Student: What is the starting design, and how does it sit on its target?

The target is a Mycobacteriaceae protein containing an RNA polymerase sigma factor 70 region 4 type 2 domain: MVPSGGADQVKGALTQLSGRYRAMIYRSYYLGWTTAQIAADLGIDDDTVKGELHDALCALRAGLRSGAAQA

The binder is a nanobody, numbered sequentially rather than by an antibody scheme: QVQLVESGGGLVQAGGSLRLSCAASGSSISSYQMGWYRQAPGKQREVVATSSSRGRTNYADSVKGRFTISRDNDKNTVDLQMNNLKPEDTADYYCRAARLDSDGDVLSYWGQGTQVTVSS

Structure prediction before any mutation:
């Protein structure tokens, strides 16, 4: 069960992310892959994955702050 | 799209050095992971060295300490300095530019390759 209120803010922020960032968050958090596993799967280096995941999380946090302020 | 042209390959004696260069056009390499890969006859292509857009480099264990990758975003080039070359380094060497597309899949471009032959 996803908590009410907070879950709506997260879902909203996720849907506003670019497909690239949402896919990276999906790999890390839903699939539970390490950055090394993601890198091996995509055929790119681990540093590139770490940077993309960092940017994706920053964008998610920005969306959460924006949604909270409007509430 | 990015177009990549490798140069600098050739025949060299074991223990020698070569410098490979990859010139990119069509787009800046600043946002790409750049890399050098190699393929020996009858073998699968393998990673040799990579340079991330964020300034990190990585090397295959077999080339650490002998090869150095360097990127120049201003000249739009990536080079591979190969020192203390060994016969097992003989291969076609390919430049690759890679990044994630808008769907989160890898978009990559390859050069045509340059042949390196190391004689004993």
């Amino acid at each position: 069960m996803v908590p009410s209120g907070g879950a709506d803010q997260v879902k909203g922020a996720l849907t506003q992310l670019s497909g690239r960032y949402r896919a990276m968050i999906y790999r890390s958090y839903y699939l539970g892959w390490t950055t090394a596993q993601i890198a091996a799967d995509l055929g790119i280096d681990d540093d590139t994955v770490k940077g993309e995941l960092h940017d994706a999380l920053c964008a998610l946090r920005a969306g959460l702050r924006s949604g909270a302020a409007q509430a | 799209q990015v177009q990549l042209v490798e140069s600098g390959g050739g025949l060299v004696q074991a223990g020698g050095s070569l410098r490979l260069s990859c010139a990119a056009s069509g787009s800046s390499i600043s946002s790409y992971q750049m890399g050098w890969y190699r393929q020996a006859p009858g073998k699968q292509r393998e990673v040799v060295a990579t340079s991330s857009s964020r300034g990190r480099t990585n090397y295959a264990d077999s080339v650490k300490g002998r090869f150095t990758i360097s990127r120049d975003n201003d000249k739009n080039t990536v080079d591979l300095q190969m020192n203390n070359l060994k016969p097992e380094d003989t291969a076609d060497y390919y430049c690759r530019a890679a990044r994630l597309d808008s769907d989160g899949d890898v978009l990559s471009y390859w050069g045509q390759g340059t042949q390196v032959t190391v004689s004993s």

Tutor: All structures and outcomes here are computed, not measured, with each change judged by how a model rates the predicted interface. The nanobody's Gln33, in CDR1, lies against the target's Ile44 and Asp45, hydrogen bonding to the Asp45 backbone and Thr48. CDR2 faces the target's acidic Asp45, Asp47 and Asp55. CDR3 runs from the target's Gly43 across Leu42 and Ile44 to Arg20 and Arg27. Each trial alters the parent sequence, meaning the best design so far.

Student: What happens with Q33R and A98Y together?

Tutor: The model finds this variant less likely to bind and cannot place it confidently. Arginine replaces Gln33's hydrogen-bonding amide, while bulky tyrosine replaces a CDR3 alanine that only grazes the target's Ile44. Either mutation could be responsible.

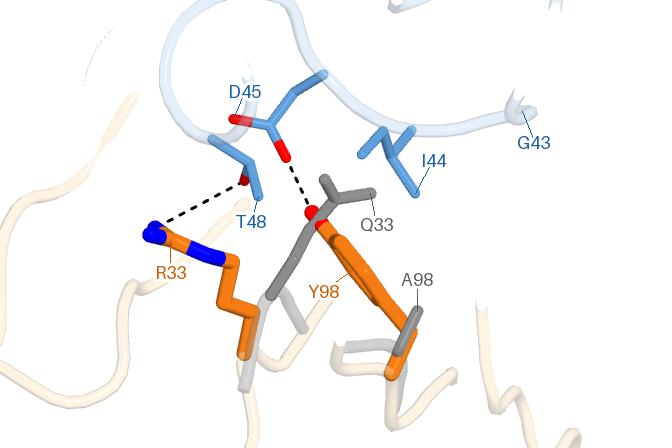
Q33R and A98Y near the target's Ile44, Asp45 and Thr48, with old side chains gray, new ones orange and target residues blue. These views use one predicted model apiece and draw its polar contacts as dashes; the description keeps to bonds found in a majority of the models.

Student: And Q33H alone?

Tutor: Binding is less likely, by the model, with no reliable pose. Histidine can form hydrogen bonds, but its rigid ring may not reach both of glutamine's target partners, the Asp45 backbone and Thr48.

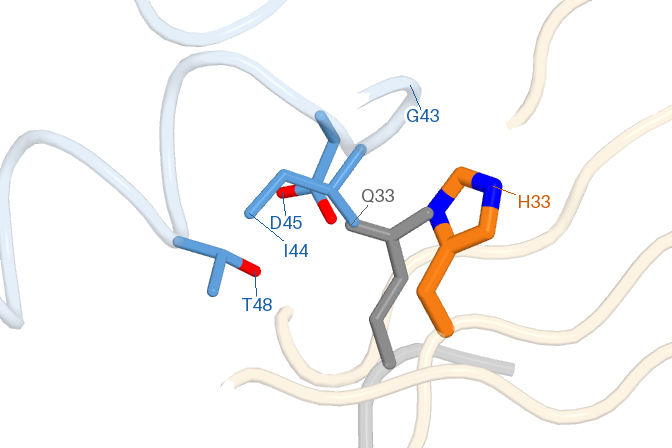
Q33H beside the target's Ile44, Asp45 and Thr48.

Student: Does Q33K suit the target's nearby Asp45?

Tutor: It is predicted to be less likely to bind, and its position is uncertain. Gln33's hydrogen bond is to that aspartate's backbone, so a positive charge is probably no substitute for a well-placed amide.

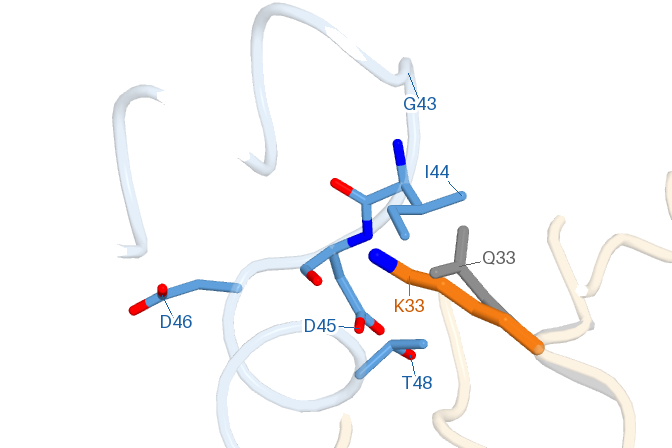
Q33K overlaid on the parent's pose, near the target's Asp45, Asp46 and Thr48.

Student: What about V106W in CDR3?

Tutor: The modelled chance of binding falls, and no clear pose emerges. Val106 rests against the target's Leu42 and Ile44. Tryptophan is also hydrophobic, but may be too large for that spot.

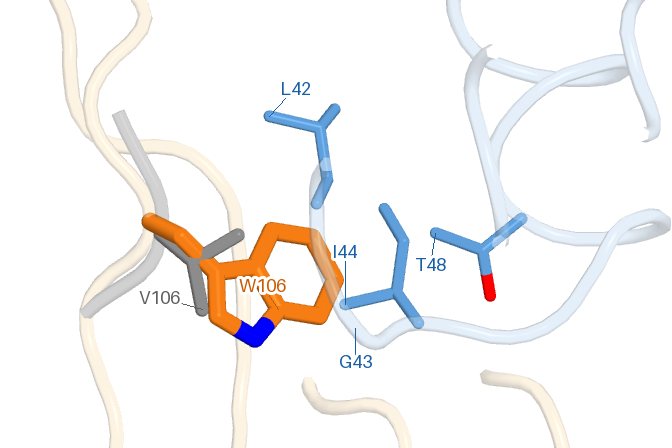
V106W overlaid on the parent's pose, by the target's Leu42 and Ile44.

Student: How does S52R fare in CDR2?

Tutor: The model rates it less likely to bind, without settling on a placement. Ser52 hydrogen bonds to the target's Asp47. Arginine complements that charge, but is perhaps too long for a gap that serine spans.

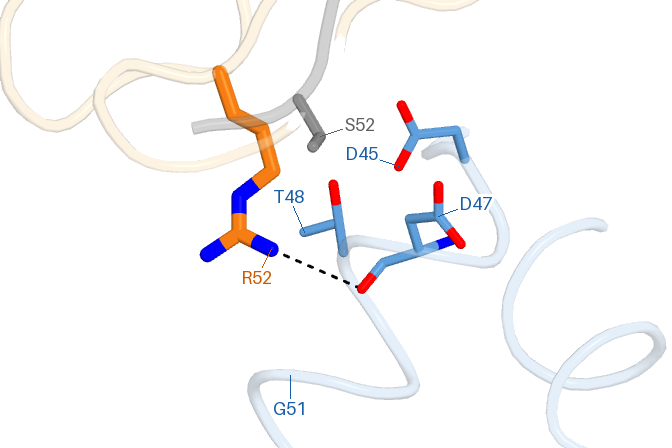
S52R near the target's Asp45, Asp47 and Thr48.

Student: And V106P?

Tutor: This too is less likely to bind, by the model, and lacks a dependable pose. Proline is close to valine in size, but constrains the backbone and may spoil the fit against the target's Leu42 and Ile44.

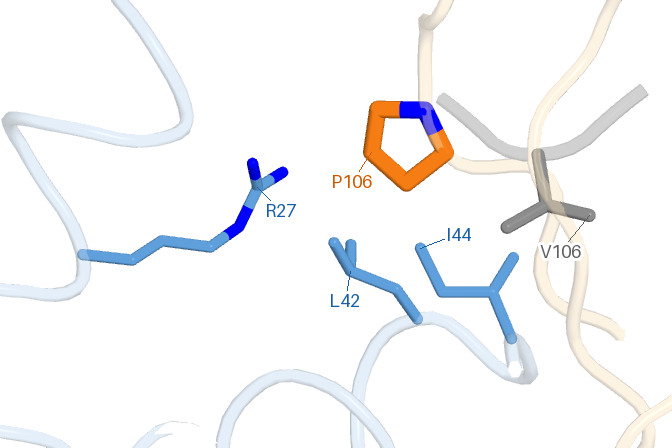
V106P with the target's Arg27, Leu42 and Ile44.

Student: What does G104N do?

Tutor: It lowers the predicted likelihood of binding and leaves the pose unresolved. Gly104 hydrogen bonds through its backbone to the target's Arg27. A side chain might crowd that approach or disfavor a bend that glycine allows.

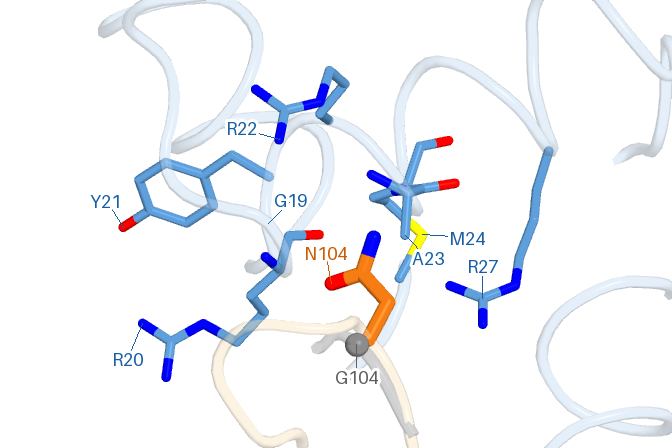
G104N overlaid on the parent's pose, near the target's Arg20, Ala23, Met24 and Arg27.

Student: What about reversing a charge with R96E?

Tutor: By the model, binding becomes less likely, with no trustworthy placement. The nanobody's Arg96 hydrogen bonds to the target's Gly43 backbone. Glutamate is shorter and cannot donate such a bond, which may explain the loss.

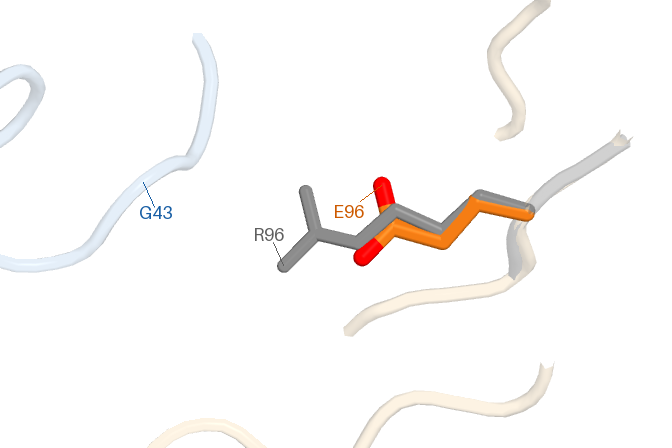
R96E overlaid on the parent's pose, beside the target's Gly43.

Student: How about S52Q?

Tutor: The variant comes out less likely to bind, and the model cannot position it firmly. Glutamine could in principle keep serine's hydrogen bond to the target's Asp47, but like arginine it may be too long.

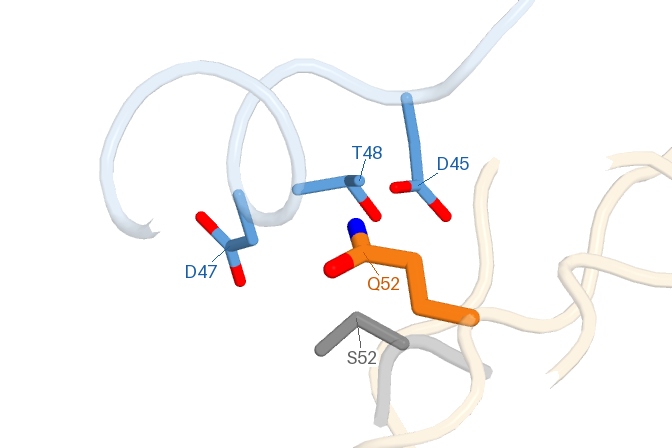
S52Q near the target's Asp45, Asp47 and Thr48.

Student: What if Q33M is combined with G104Y?

Tutor: The pair is predicted to make binding less likely, and the pose is in doubt. Methionine lacks Gln33's amide, and tyrosine adds bulk where Gly104 meets the target's Arg27. This trial cannot separate their effects.

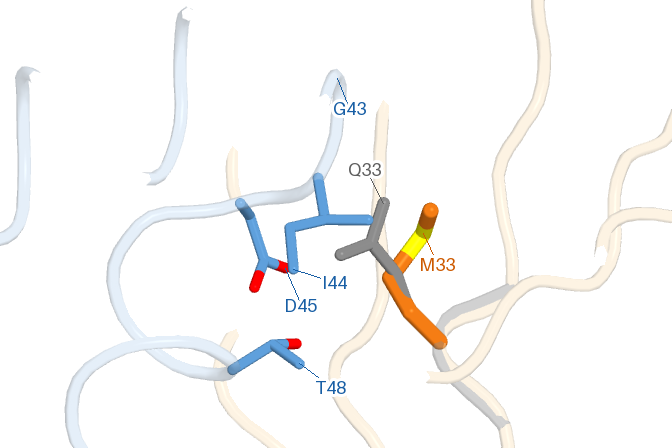
Q33M overlaid on the parent's pose, by the target's Ile44, Asp45 and Thr48.

Student: Q33N keeps the amide. How does it do?

Tutor: It is less likely to bind, by the model, with no settled pose. One carbon shorter, asparagine may fail to bridge the target's Asp45 backbone and Thr48. Reach seems to matter along with chemistry.

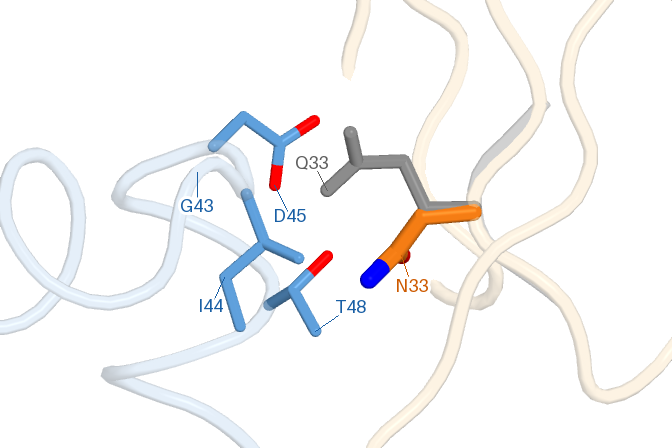
Q33N overlaid on the parent's pose, by the target's Ile44, Asp45 and Thr48.

Student: And G104Y by itself?

Tutor: Even alone it makes binding less likely in the prediction, and the placement is unclear. Two quite different side chains now fare poorly here, suggesting that the backbone contact with the target's Arg27 depends on glycine's smallness or flexibility.

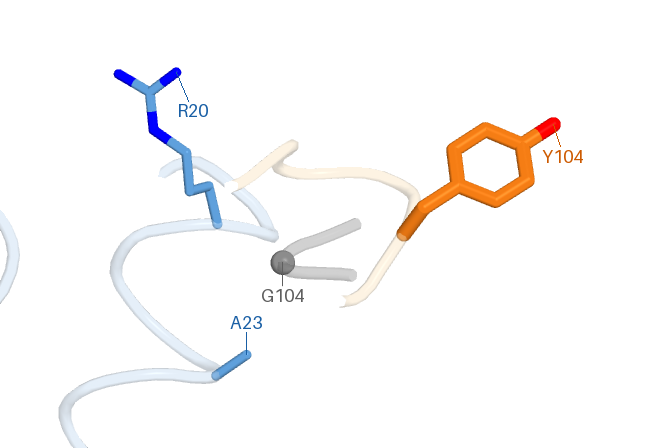
G104Y overlaid on the parent's pose, near the target's Arg20 and Ala23.

Student: What happens with S52N?

Tutor: The model finds it more likely to bind, so it becomes the parent sequence. Where serine bonds only to the target's Asp47, asparagine also touches and hydrogen bonds to Asp45. A short polar side chain seems to fit where longer ones do not. Elsewhere, the nanobody's Asp105 gains a salt bridge to the target's Arg27, while its Gln33 and Thr50 lose hydrogen bonds to the target's Thr48 and Asp45, respectively.

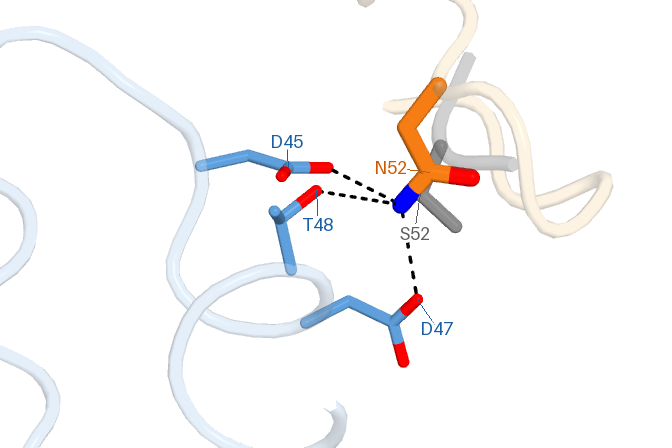
S52N beside the target's Asp45, Asp47 and Thr48.

Student: What about D103S in CDR3?

Tutor: It is about as likely to bind, by the model, so the parent sequence stays. Aspartate and serine both merely brush the target's Gly19, Arg20 and Ala23, so the charge apparently contributes little.

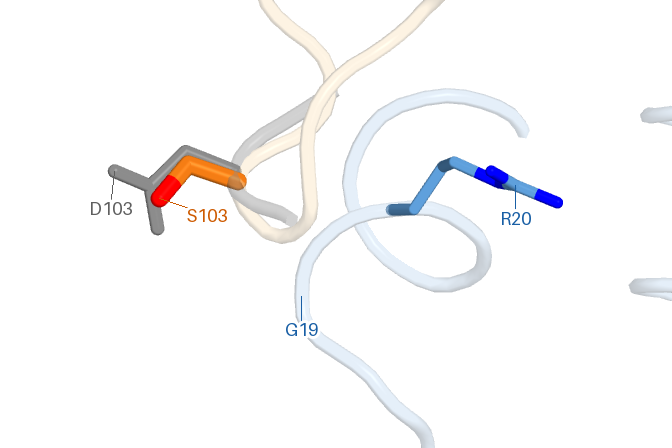
D103S near the target's Gly19 and Arg20.

Student: And L100F?

Tutor: The predicted likelihood of binding rises, and this mutation joins S52N in the parent sequence. Leu100 touches the target's Arg20, Ile44 and Glu52. Phenylalanine keeps those contacts and adds Met24 and Leu42, though the backbone hydrogen bond to Arg20 goes. Its ring probably fills this partly hydrophobic patch better. Meanwhile, Gln33 regains its bond to the target's Thr48, and the nanobody's Asn58 replaces Asn52 in bonding to the target's Asp45.

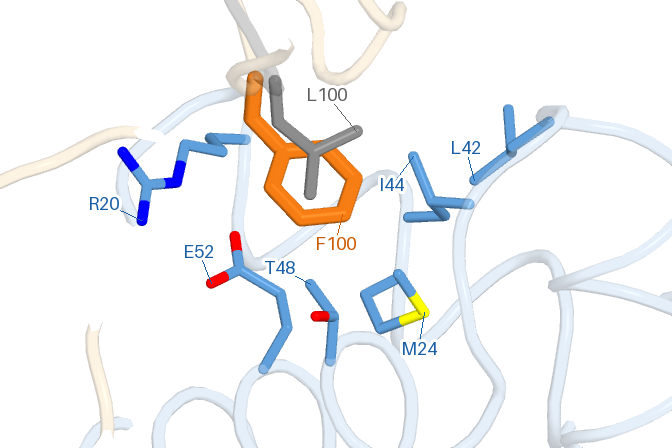
L100F among the target's Arg20, Met24, Leu42, Ile44, Thr48 and Glu52.

Student: How does Q33N do in this parent sequence?

Tutor: It is far less likely to bind, by the model, and has no convincing pose. Gln33 here holds both the target's Asp45 backbone and Thr48, and the changes elsewhere do not appear to compensate for shortening it.

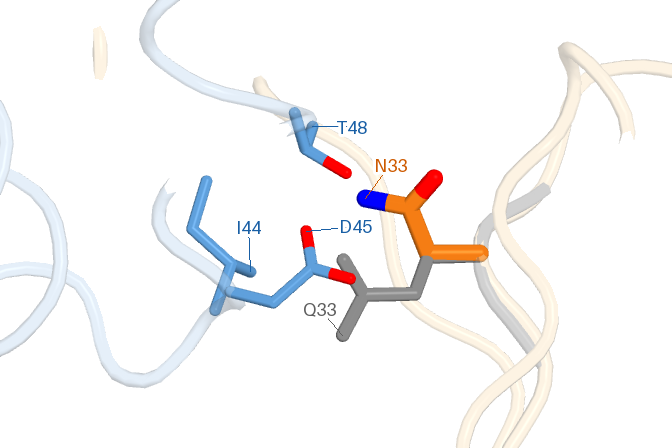
Q33N overlaid on the parent's pose, near the target's Ile44, Asp45 and Thr48.

Student: And Q33R, without a second mutation?

Tutor: The modelled chance of binding drops sharply, with no secure placement. Arginine is thus unfavorable by itself in this parent sequence. Like the other replacements, it presumably cannot reproduce glutamine's fit against the target's Ile44, Asp45 and Thr48.

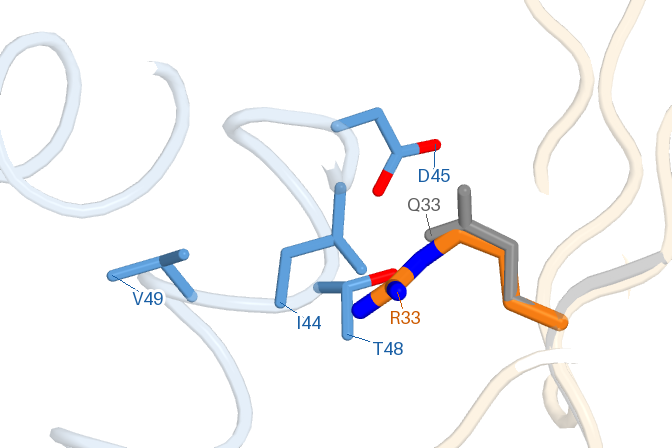
Q33R overlaid on the parent's pose, near the target's Ile44, Asp45, Thr48 and Val49.

Student: What about D101T with S102N?

Tutor: Together they make binding more likely, by the model, and both enter the parent sequence. The local contacts do not explain why: residue 101 still only skims the target's Arg20, and residue 102 keeps its backbone-to-backbone hydrogen bond with it. Elsewhere, the nanobody's Arg54 gains a salt bridge to the target's Glu52, and Asn58 takes over from Asn52 in bonding to the target's Asp47. Phe100 trades contact with the target's Leu42 for Thr48. The interface may settle slightly differently, but neither mutation can be credited alone.

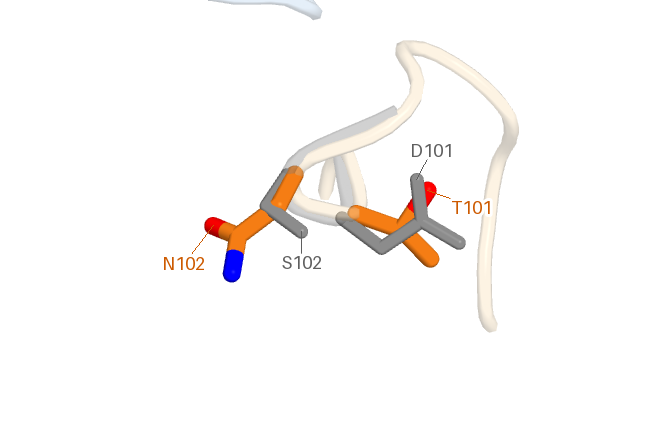
D101T and S102N, with no target residue close enough to be drawn.

Student: The nanobody's Arg54 is near the target's like-charged Arg20. What does R54G do?

Tutor: The model makes it far less likely to bind. Arg54 lies against the target's Gly51 and forms salt bridges with Glu52 and Asp55, whereas glycine makes no lasting contact. Gln33 and Thr50 also lose their hold on the target's Asp45, although Phe100 regains contact with Leu42. The salt bridges seem to outweigh any repulsion.

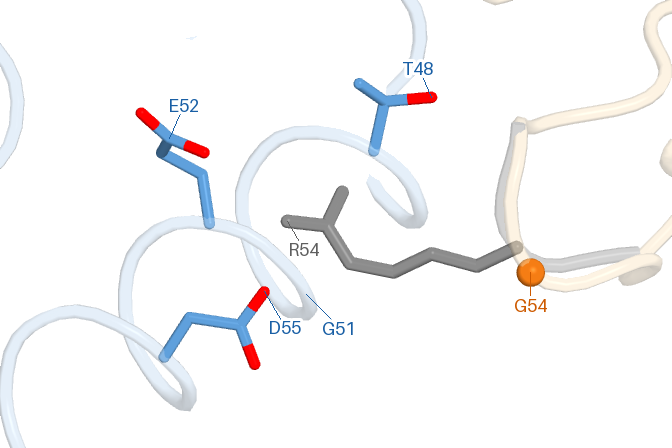
R54G near the target's Gly51, Glu52 and Asp55.

Student: Which design is best overall?

Tutor: The one carrying S52N, L100F, D101T and S102N. It has a confidently predicted interface and is far more likely to bind than the start, by the model.

Its sequence is: QVQLVESGGGLVQAGGSLRLSCAASGSSISSYQMGWYRQAPGKQREVVATSNSRGRTNYADSVKGRFTISRDNDKNTVDLQMNNLKPEDTADYYCRAARFTNDGDVLSYWGQGTQVTVSS

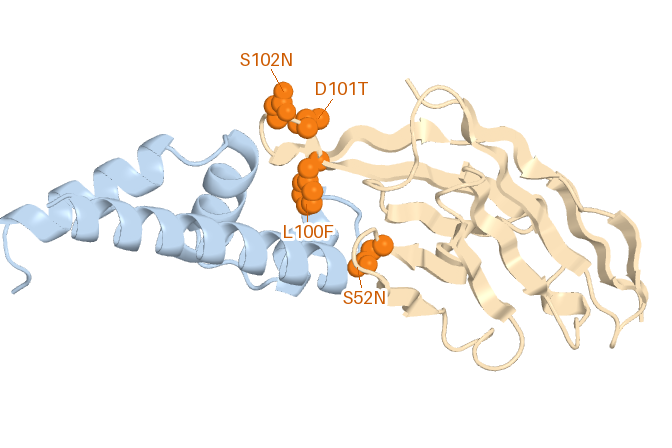
The final complex, with the target pale blue, the binder pale orange and side chains that differ from the start as orange spheres.

Student: So what does this target want from a binder?

Tutor: The predictions favor positive and polar groups along its acidic face. Arg54 pairs with the target's Glu52 and Asp55, Arg56 pairs with Asp47, and Thr50 and Asn58 supply hydrogen bonds to Asp45, with Asn58 also reaching Asp47. Binder position 52 prefers a short polar residue, although Asn52 ends up without a steady contact of its own. Position 33 favors glutamine, spanning the target's Asp45 backbone and Thr48.

In CDR3, they favor an aromatic ring at 100 against the target's Met24 and Ile44, and compact valine at 106 against Leu42 and Ile44. Arg96 bonds to the target's Gly43 backbone, while the backbones of Asn102 and Gly104 hold the target's Arg20 and Arg27. Position 103 tolerates losing its charge.

The predictions argue against replacing Gln33, stripping away Arg54, making position 96 acidic, or placing long side chains at 52, any side chain at 104, or tryptophan or proline at 106. Opposite charge alone does not seem enough for this target: the side chain also has to fit.